Student: The target is a bacterial cupin.

Target sequence: MTRNTRALSYCSVALISAVFSSFVTWQGSKLVAQDVAQTPPAGGNGQLLTQPLPDLPGREVRITLLDRAPGNSSPPHQHPGHHTFGYVIQGTYQFGVNNQPARILKAGDVFYEPPGAIHSVSRNASASEPLKIIVFMVADQRNPSTVNQ

Starting binder: QPLSDEELERMIRRNFEQHKEAVENSPALRAAAEEAGDYIDDYEEFKEAQREYYRERGANAEELYV

This is the structural model for those sequences.
């Protein structure tokens, strides 16, 4: 995953050429801080990012690649204290929370699990194709990621 | 680390049973799968479709829920 470096606006234009040296150093530091790209482990699941949120103590963002075998289901579970968002990259996802009827989601579709909701149905609905999902969690550092039901 | 043959067989059997159960409990899901040509009710046929999945992923095929 590669992120474009954001150009920073210049608050003032220095007429001395030494300013260019400072700009290059500052941009270099920004590049390291902004472009954290992680390649998922070859052929499967991967933790892509864990980023504490300094202005929201006790919170962090987690981004995970889920890769599920055809037909595979997770047991019912919940994510206590966490906001869980998903984006289906590839495949067919049967998704249900609490007592709601499960829905079929496809590439491009999104979903949300509020904190403490029971992820009651989590299944690769294809008998032959992989399911890939990017999961984005605004996590509560004080709680476990997942609790089975 | 590579999955043993016994581990692989166990995972594929689990996936097959989960797939069967879901399809048996949802006529709409079964009809959609059949229309798409994505319904497999024979274990050996299902197993053949699974081999490429696990070959490509190895140990990273272990289940992760989020």
């Amino acid at each position: 995953m590669t992120r474009n470096t954001r150009a920073l606006s210049y608050c003032s234009v220095a007429l001395i050429s030494a300013v260019f040296s400072s700009f290059v150093t500052w941009q270099g530091s920004k590049l390291v801080a902004q472009d954290v790209a992680q390649t998922p482990p070859a052929g499967g699941n991967g933790q892509l990012l864990t980023q504490p949120l300094p202005d929201l103590p006790g919170r962090e963002v987690r981004i995970t690649l889920l890769d599920r075998a055809p037909g595979n289901s997770s047991p019912p579970h919940q994510h206590p204290g966490h906001h869980t968002f998903g984006y289906v990259i590839q495949g067919t996802y049967q998704f249900g929370v609490n007592n709601q009827p499960a829905r079929i989601l496809k590439a491009g579709d999104v979903f949300y699990e509020p904190p403490g909701a029971i992820h009651s149905v989590s299944r690769n609905a294809s008998a032959s194709e992989p399911l890939k999902i990017i999961v984005f969690m605004v996590a509560d550092q004080r709680n476990p990621s997942t609790v089975n039901q | 680390q590579p999955l043993s043959d016994e581990e692989l067989e166990r995972m594929i059997r689990r996936n097959f049973e989960q797939h069967k159960e879901a399809v048996e409990n949802s006529p709409a899901l079964r009809a959609a799968a059949e229309e798409a040509g994505d319904y497999i009710d024979d274990y050996e046929e299902f197993k053949e479709a699974q081999r490429e999945y696990y070959r490509e992923r190895g140990a990273n095929a272990e289940e992760l829920y989020v």

All structures and binding effects here are computed predictions, not experimental findings.

The first step is Gln18Tyr/Asp38Trp. Binder Gln18 hydrogen-bonds to target Asn72 and Ser73, and binder Asp38 to target Ser126, Ala127 and Ser128. Gain, loss, or no real change in binding?

Tutor: A large predicted loss, so the starting design remains the current lead. No reliable bound arrangement emerges. Bulky rings may disrupt those hydrogen bonds, but the two effects cannot be separated.

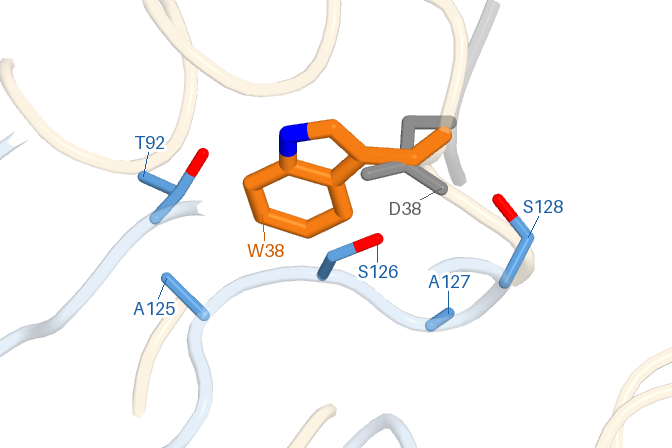
Asp38Trp near target Ser126, Ala127 and Ser128, with the old side chain gray, the new one orange and target residues blue. Each close-up shows one of several predicted models, with close polar atoms joined by dashes; only those that persist from model to model count as bonds in the text.

Student: Binder Tyr65 rests against target Ser74, Pro75, His77 and Thr146. Which should bind more tightly, Tyr65His or the current lead?

Tutor: Neither; they are predicted to be about equivalent, so tyrosine stays. Histidine still touches target Ser74 and Pro75 and hydrogen-bonds to Ser74, perhaps compensating for its smaller ring.

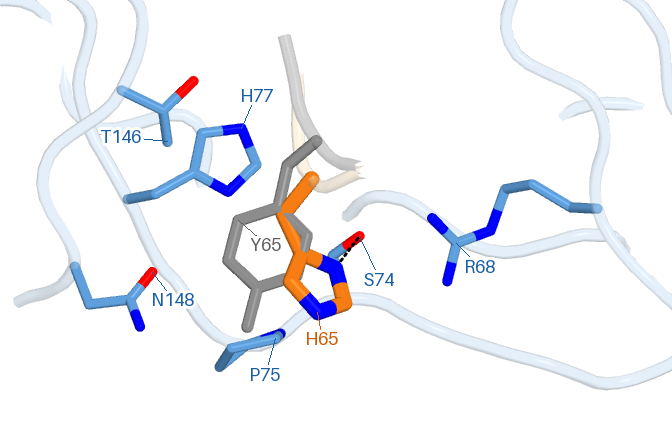
Tyr65His beside target Ser74, Pro75, His77 and Thr146.

Student: Binder Tyr53, in helix 3, hydrogen-bonds to target Asp67, Arg68 and Ala69 and lies against Pro70 and Pro130. Is Tyr53Gln going to bind worse?

Tutor: Yes, far worse in the prediction, with no dependable placement. Glutamine is polar, but probably lacks the ring's reach and packing surface.

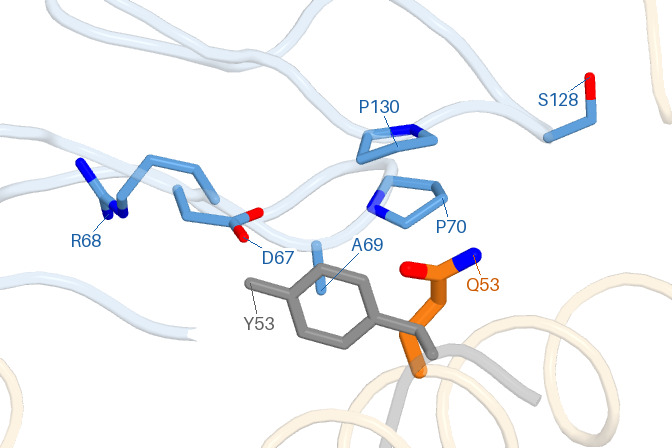
Tyr53Gln among target Asp67, Arg68, Ala69 and Pro130.

Student: Binder Asn15, in helix 1, hydrogen-bonds to target Asn72. Is this a worse binder after Asn15Asp?

Tutor: No, predicted binding is about the same, and asparagine stays. Aspartate keeps that bond and touches target Gly71, so its similar shape seems sufficient.

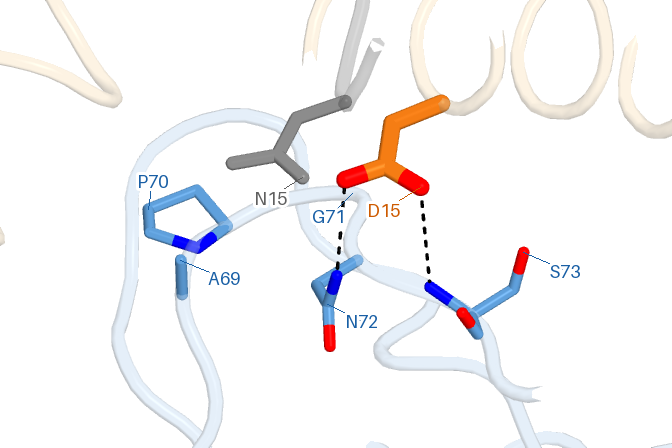
Asn15Asp beside target Gly71 and Asn72.

Student: Binder Asp38, in a loop, bonds to the hydroxyls of target Ser126 and Ser128 and to nearby backbone. What consequence does Asp38Leu have?

Tutor: Predicted binding becomes much weaker, and the complex is uncertain. Leucine is similar in size, but its side chain cannot accept hydrogen bonds, which likely explains the loss.

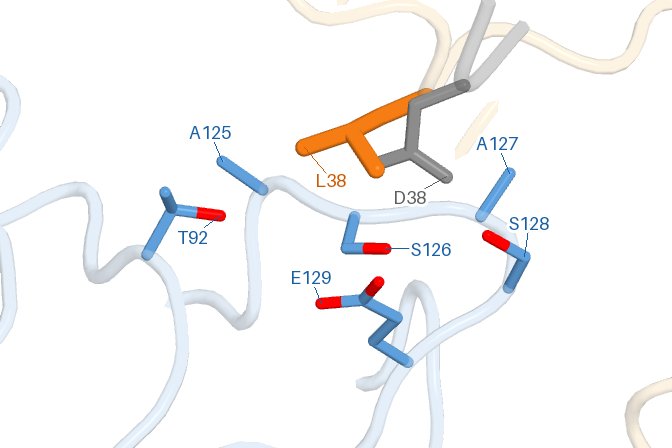
Asp38Leu near target Ser126, Ala127 and Ser128.

Student: Binder His19, in helix 1, touches target Ala127, while binder Gln50, in helix 3, bonds to target Pro70's backbone. Good or bad for binding: His19Glu/Gln50Arg?

Tutor: Very bad, by prediction. With no trustworthy structure, contacts cannot show which new charge is to blame.

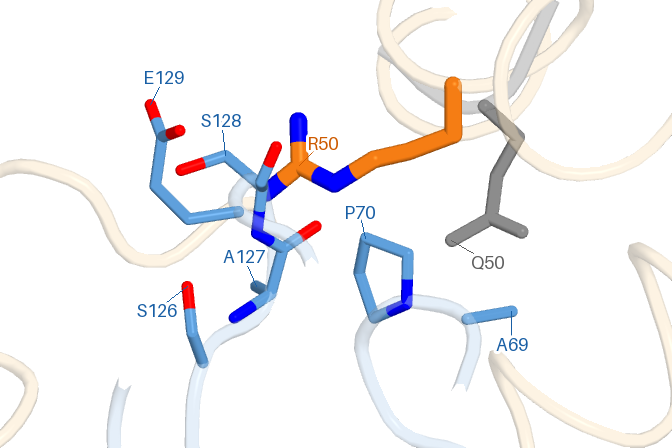
Gln50Arg, overlaid on the earlier design's pose, near target Ala69 and Pro70.

Student: Say we introduce His19Arg/Asp38His, replacing two binder residues that meet the target loop around Ala127. Gain, loss, or no real change?

Tutor: A large predicted loss, with no convincing docking. Losing aspartate could suffice, as Asp38Leu suggests, so the arginine's effect is unknown.

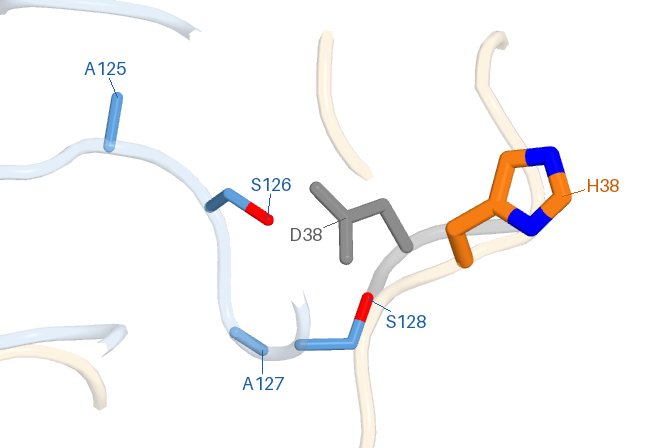
Asp38His, overlaid on the earlier design's pose, near target Ser126 and Ser128.

Student: Binder Arg57, in helix 3, forms a salt bridge with target Asp67 but sits near the positive Lys132. Which should bind more tightly, Arg57Gln or the current lead?

Tutor: The current lead is predicted to. The variant's placement is uncertain, but the salt bridge probably outweighs any repulsion from the lysine.

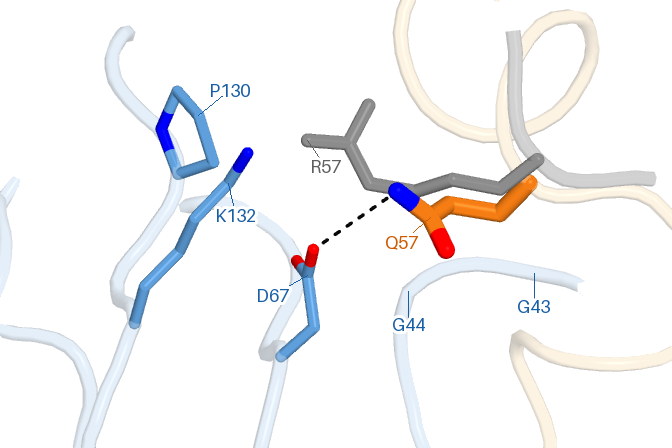
Arg57Gln near target Asp67 and Lys132.

Student: The binder's terminal Val66 nestles against target Leu66, Val135 and Met137. Is Val66Leu going to bind worse?

Tutor: No, about equally as modelled, so valine stays. Leucine keeps target Val135 and meets Thr64 and His79 in place of the others, suggesting some room for hydrophobic alternatives.

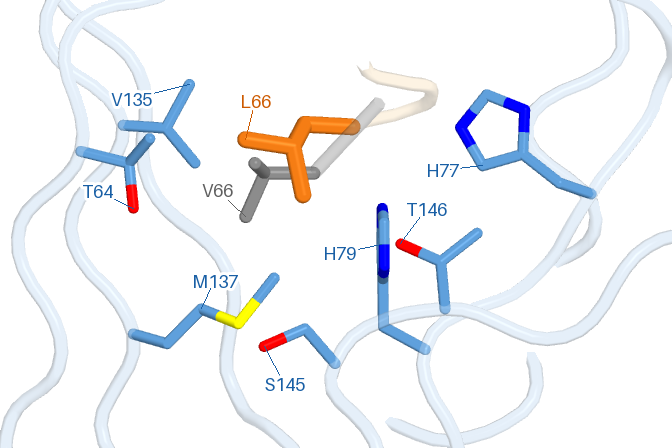
Val66Leu among target Thr64, His79, Val135 and Met137.

Student: Binder Leu29, in helix 2, touches target Ile104, and Leu64, in the binder's tail, touches target Asn45. Is the binder worse after Leu29Ile/Leu64Ala?

Tutor: No, it is expected to bind about the same, and neither change is kept. Isoleucine shifts to target Gln94 and Ala125, while alanine still reaches Asn45. Neither leucine seems essential.

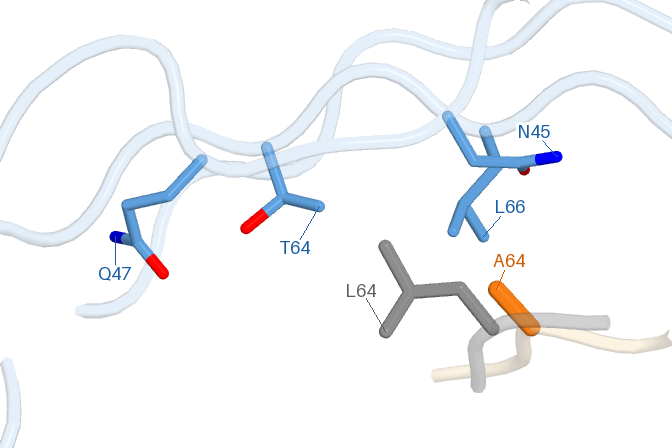
Leu64Ala beside target Asn45.

Student: Binder Gln18, in helix 1, bonds to target Asn72 and the Ser73 backbone. What consequence does Gln18Ser have?

Tutor: Predicted binding becomes stronger, making this the current lead. Serine hydrogen-bonds to target Ser73, Arg123 and the Gly71 backbone. A shorter polar side chain may fit more easily between them.

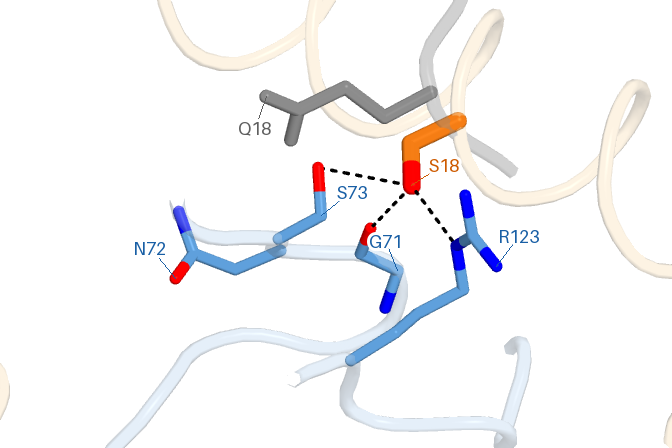
Gln18Ser among target Gly71, Asn72, Ser73 and Arg123.

Student: Binder Ala49, in helix 3, has no consistent target contact in the current lead. Good or bad: Ala49Tyr?

Tutor: Good for predicted binding, so it joins Gln18Ser. The ring reaches target Pro70 and Ser128, plausibly filling space that alanine leaves empty.

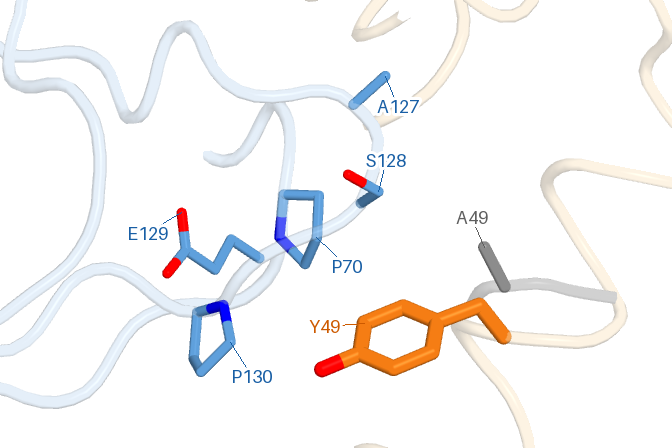
Ala49Tyr near target Pro70 and Ser128.

Student: Glu63, in the binder's tail, hydrogen-bonds to target Asn72. Say we introduce Glu63Ser: gain, loss, or no real change?

Tutor: No real change is predicted, and glutamate stays. Serine makes no lasting contact, so that bond probably contributes little.

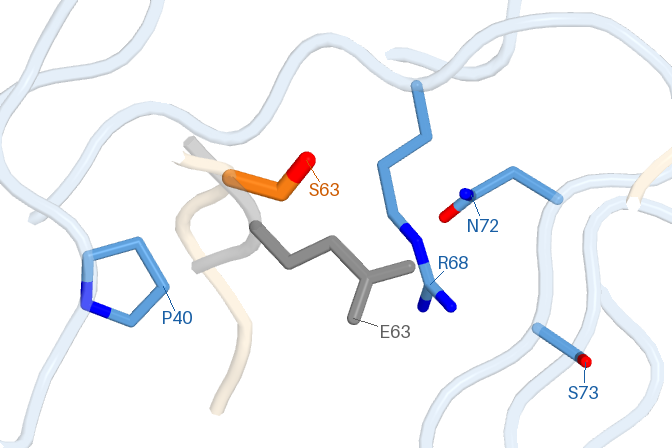
Glu63Ser near target Arg68 and Asn72.

Student: Binder Ser18 bonds to target Gly71 and Arg123, and binder Leu64 touches target Asn45 and Gly46. Which should bind more tightly, Ser18Gln/Leu64Gln or the current lead?

Tutor: The current lead, by prediction. Binder Gln64 gains hydrogen bonds to target Asn45, but binder Gln18 only grazes the surface, and binder Glu21 loses its salt bridge with target Arg123. Undoing Gln18Ser is the likelier cause, though Leu64Gln is not tested alone.

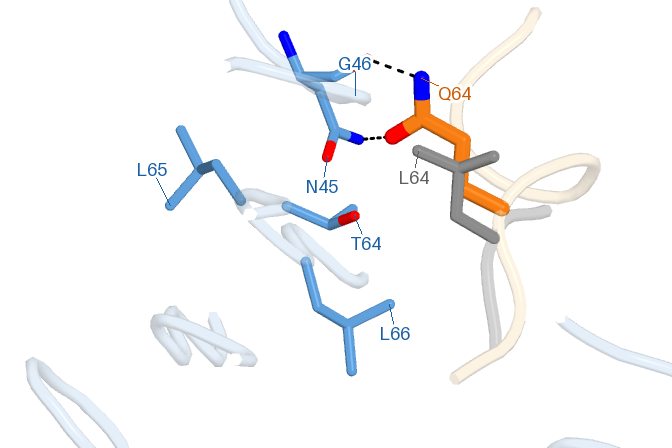
Leu64Gln beside target Asn45 and Gly46.

Student: Binder Ala22, in helix 1, leans on target Arg123. Is Ala22Gly going to bind worse?

Tutor: No, computed binding is about equal, and alanine stays. Glycine's backbone hydrogen-bonds to target Gln94, possibly offsetting the lost methyl contact.

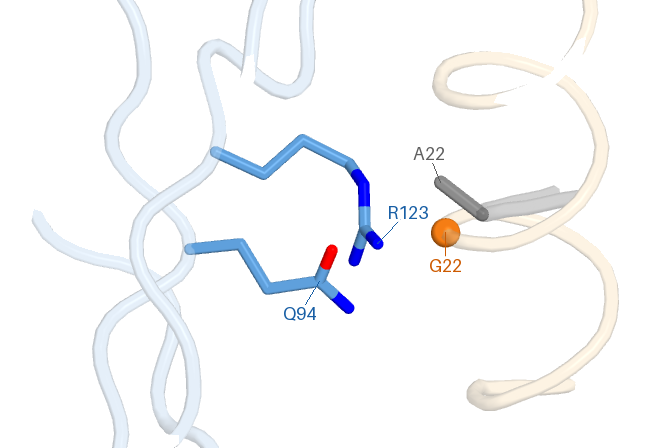
Ala22Gly near target Gln94 and Arg123.

Student: Binder Tyr53 bonds to the target strand and loop from Asp67 to Ala69, while binder Tyr65 lies by target Pro75 and bonds to Asn148. Is the binder worse after Tyr53Met/Tyr65Asn?

Tutor: Yes, it is predicted to bind far worse. Asparagine keeps most of its neighbours. Methionine touches target Ala69, Pro70 and Pro130 but loses tyrosine's hydrogen bonds. That points to binder position 53, consistent with Tyr53Gln, although either change could contribute.

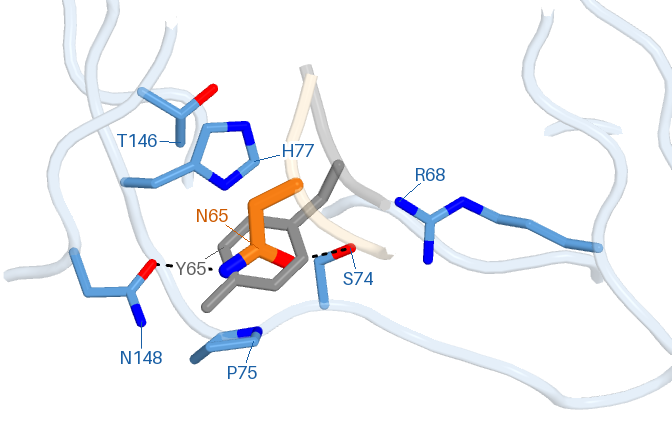
Tyr65Asn among target Ser74, Pro75, His77 and Asn148.

Student: Binder Ala32 and Ala33, in helix 2, have no persistent target contacts. Good or bad: Ala32Glu/Ala33Leu?

Tutor: Good, in the prediction, and both enter the current lead. Glutamate forms a salt bridge with target Lys106, and leucine settles against target Ala125. They appear to widen the interface, but neither can be credited alone.

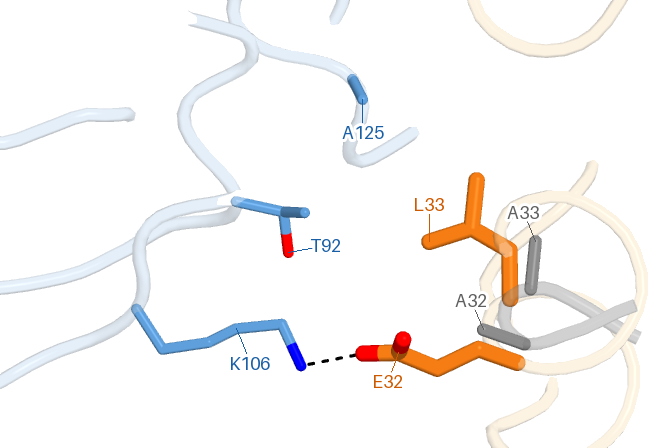
Ala32Glu/Ala33Leu near target Thr92, Lys106 and Ala125.

Student: Which design is best overall?

Tutor: The one carrying Gln18Ser/Ala32Glu/Ala33Leu/Ala49Tyr. It is predicted to bind far better than the start, with a confidently modelled interface.

Final binder: QPLSDEELERMIRRNFESHKEAVENSPALRAELEEAGDYIDDYEEFKEYQREYYRERGANAEELYV

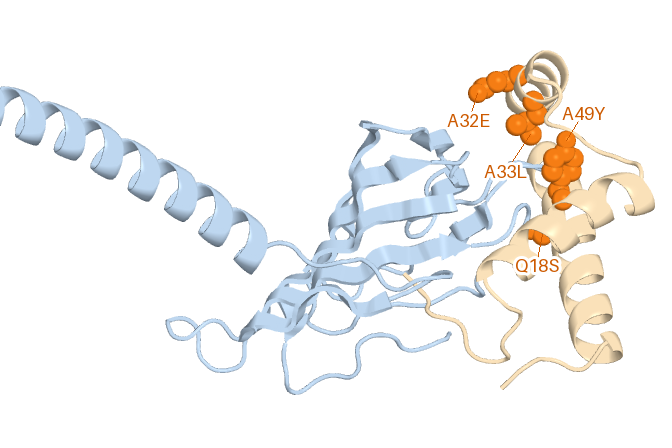
The final complex, with the target pale blue, the binder pale orange and side chains differing from the start as orange spheres.

Student: What does this target want from a binder?

Tutor: The predictions favor three binder anchors: aspartate at 38 for the target's Ser126 to Ser128 loop, tyrosine at 53 for packing and hydrogen bonds along target Asp67 to Ala69, and positive arginine at 57 for target Asp67.

Around these, they favor a small polar serine at 18, an aromatic tyrosine at 49, and acidic glutamate at 32 paired with hydrophobic leucine at 33. Binder positions 15, 22, 29 and 63 to 66 tolerate some substitution without clear benefit.

They argue against replacing the anchors, even with similarly sized or polar residues, against returning to a longer side chain at 18, and against combining glutamate at 19 with arginine at 50.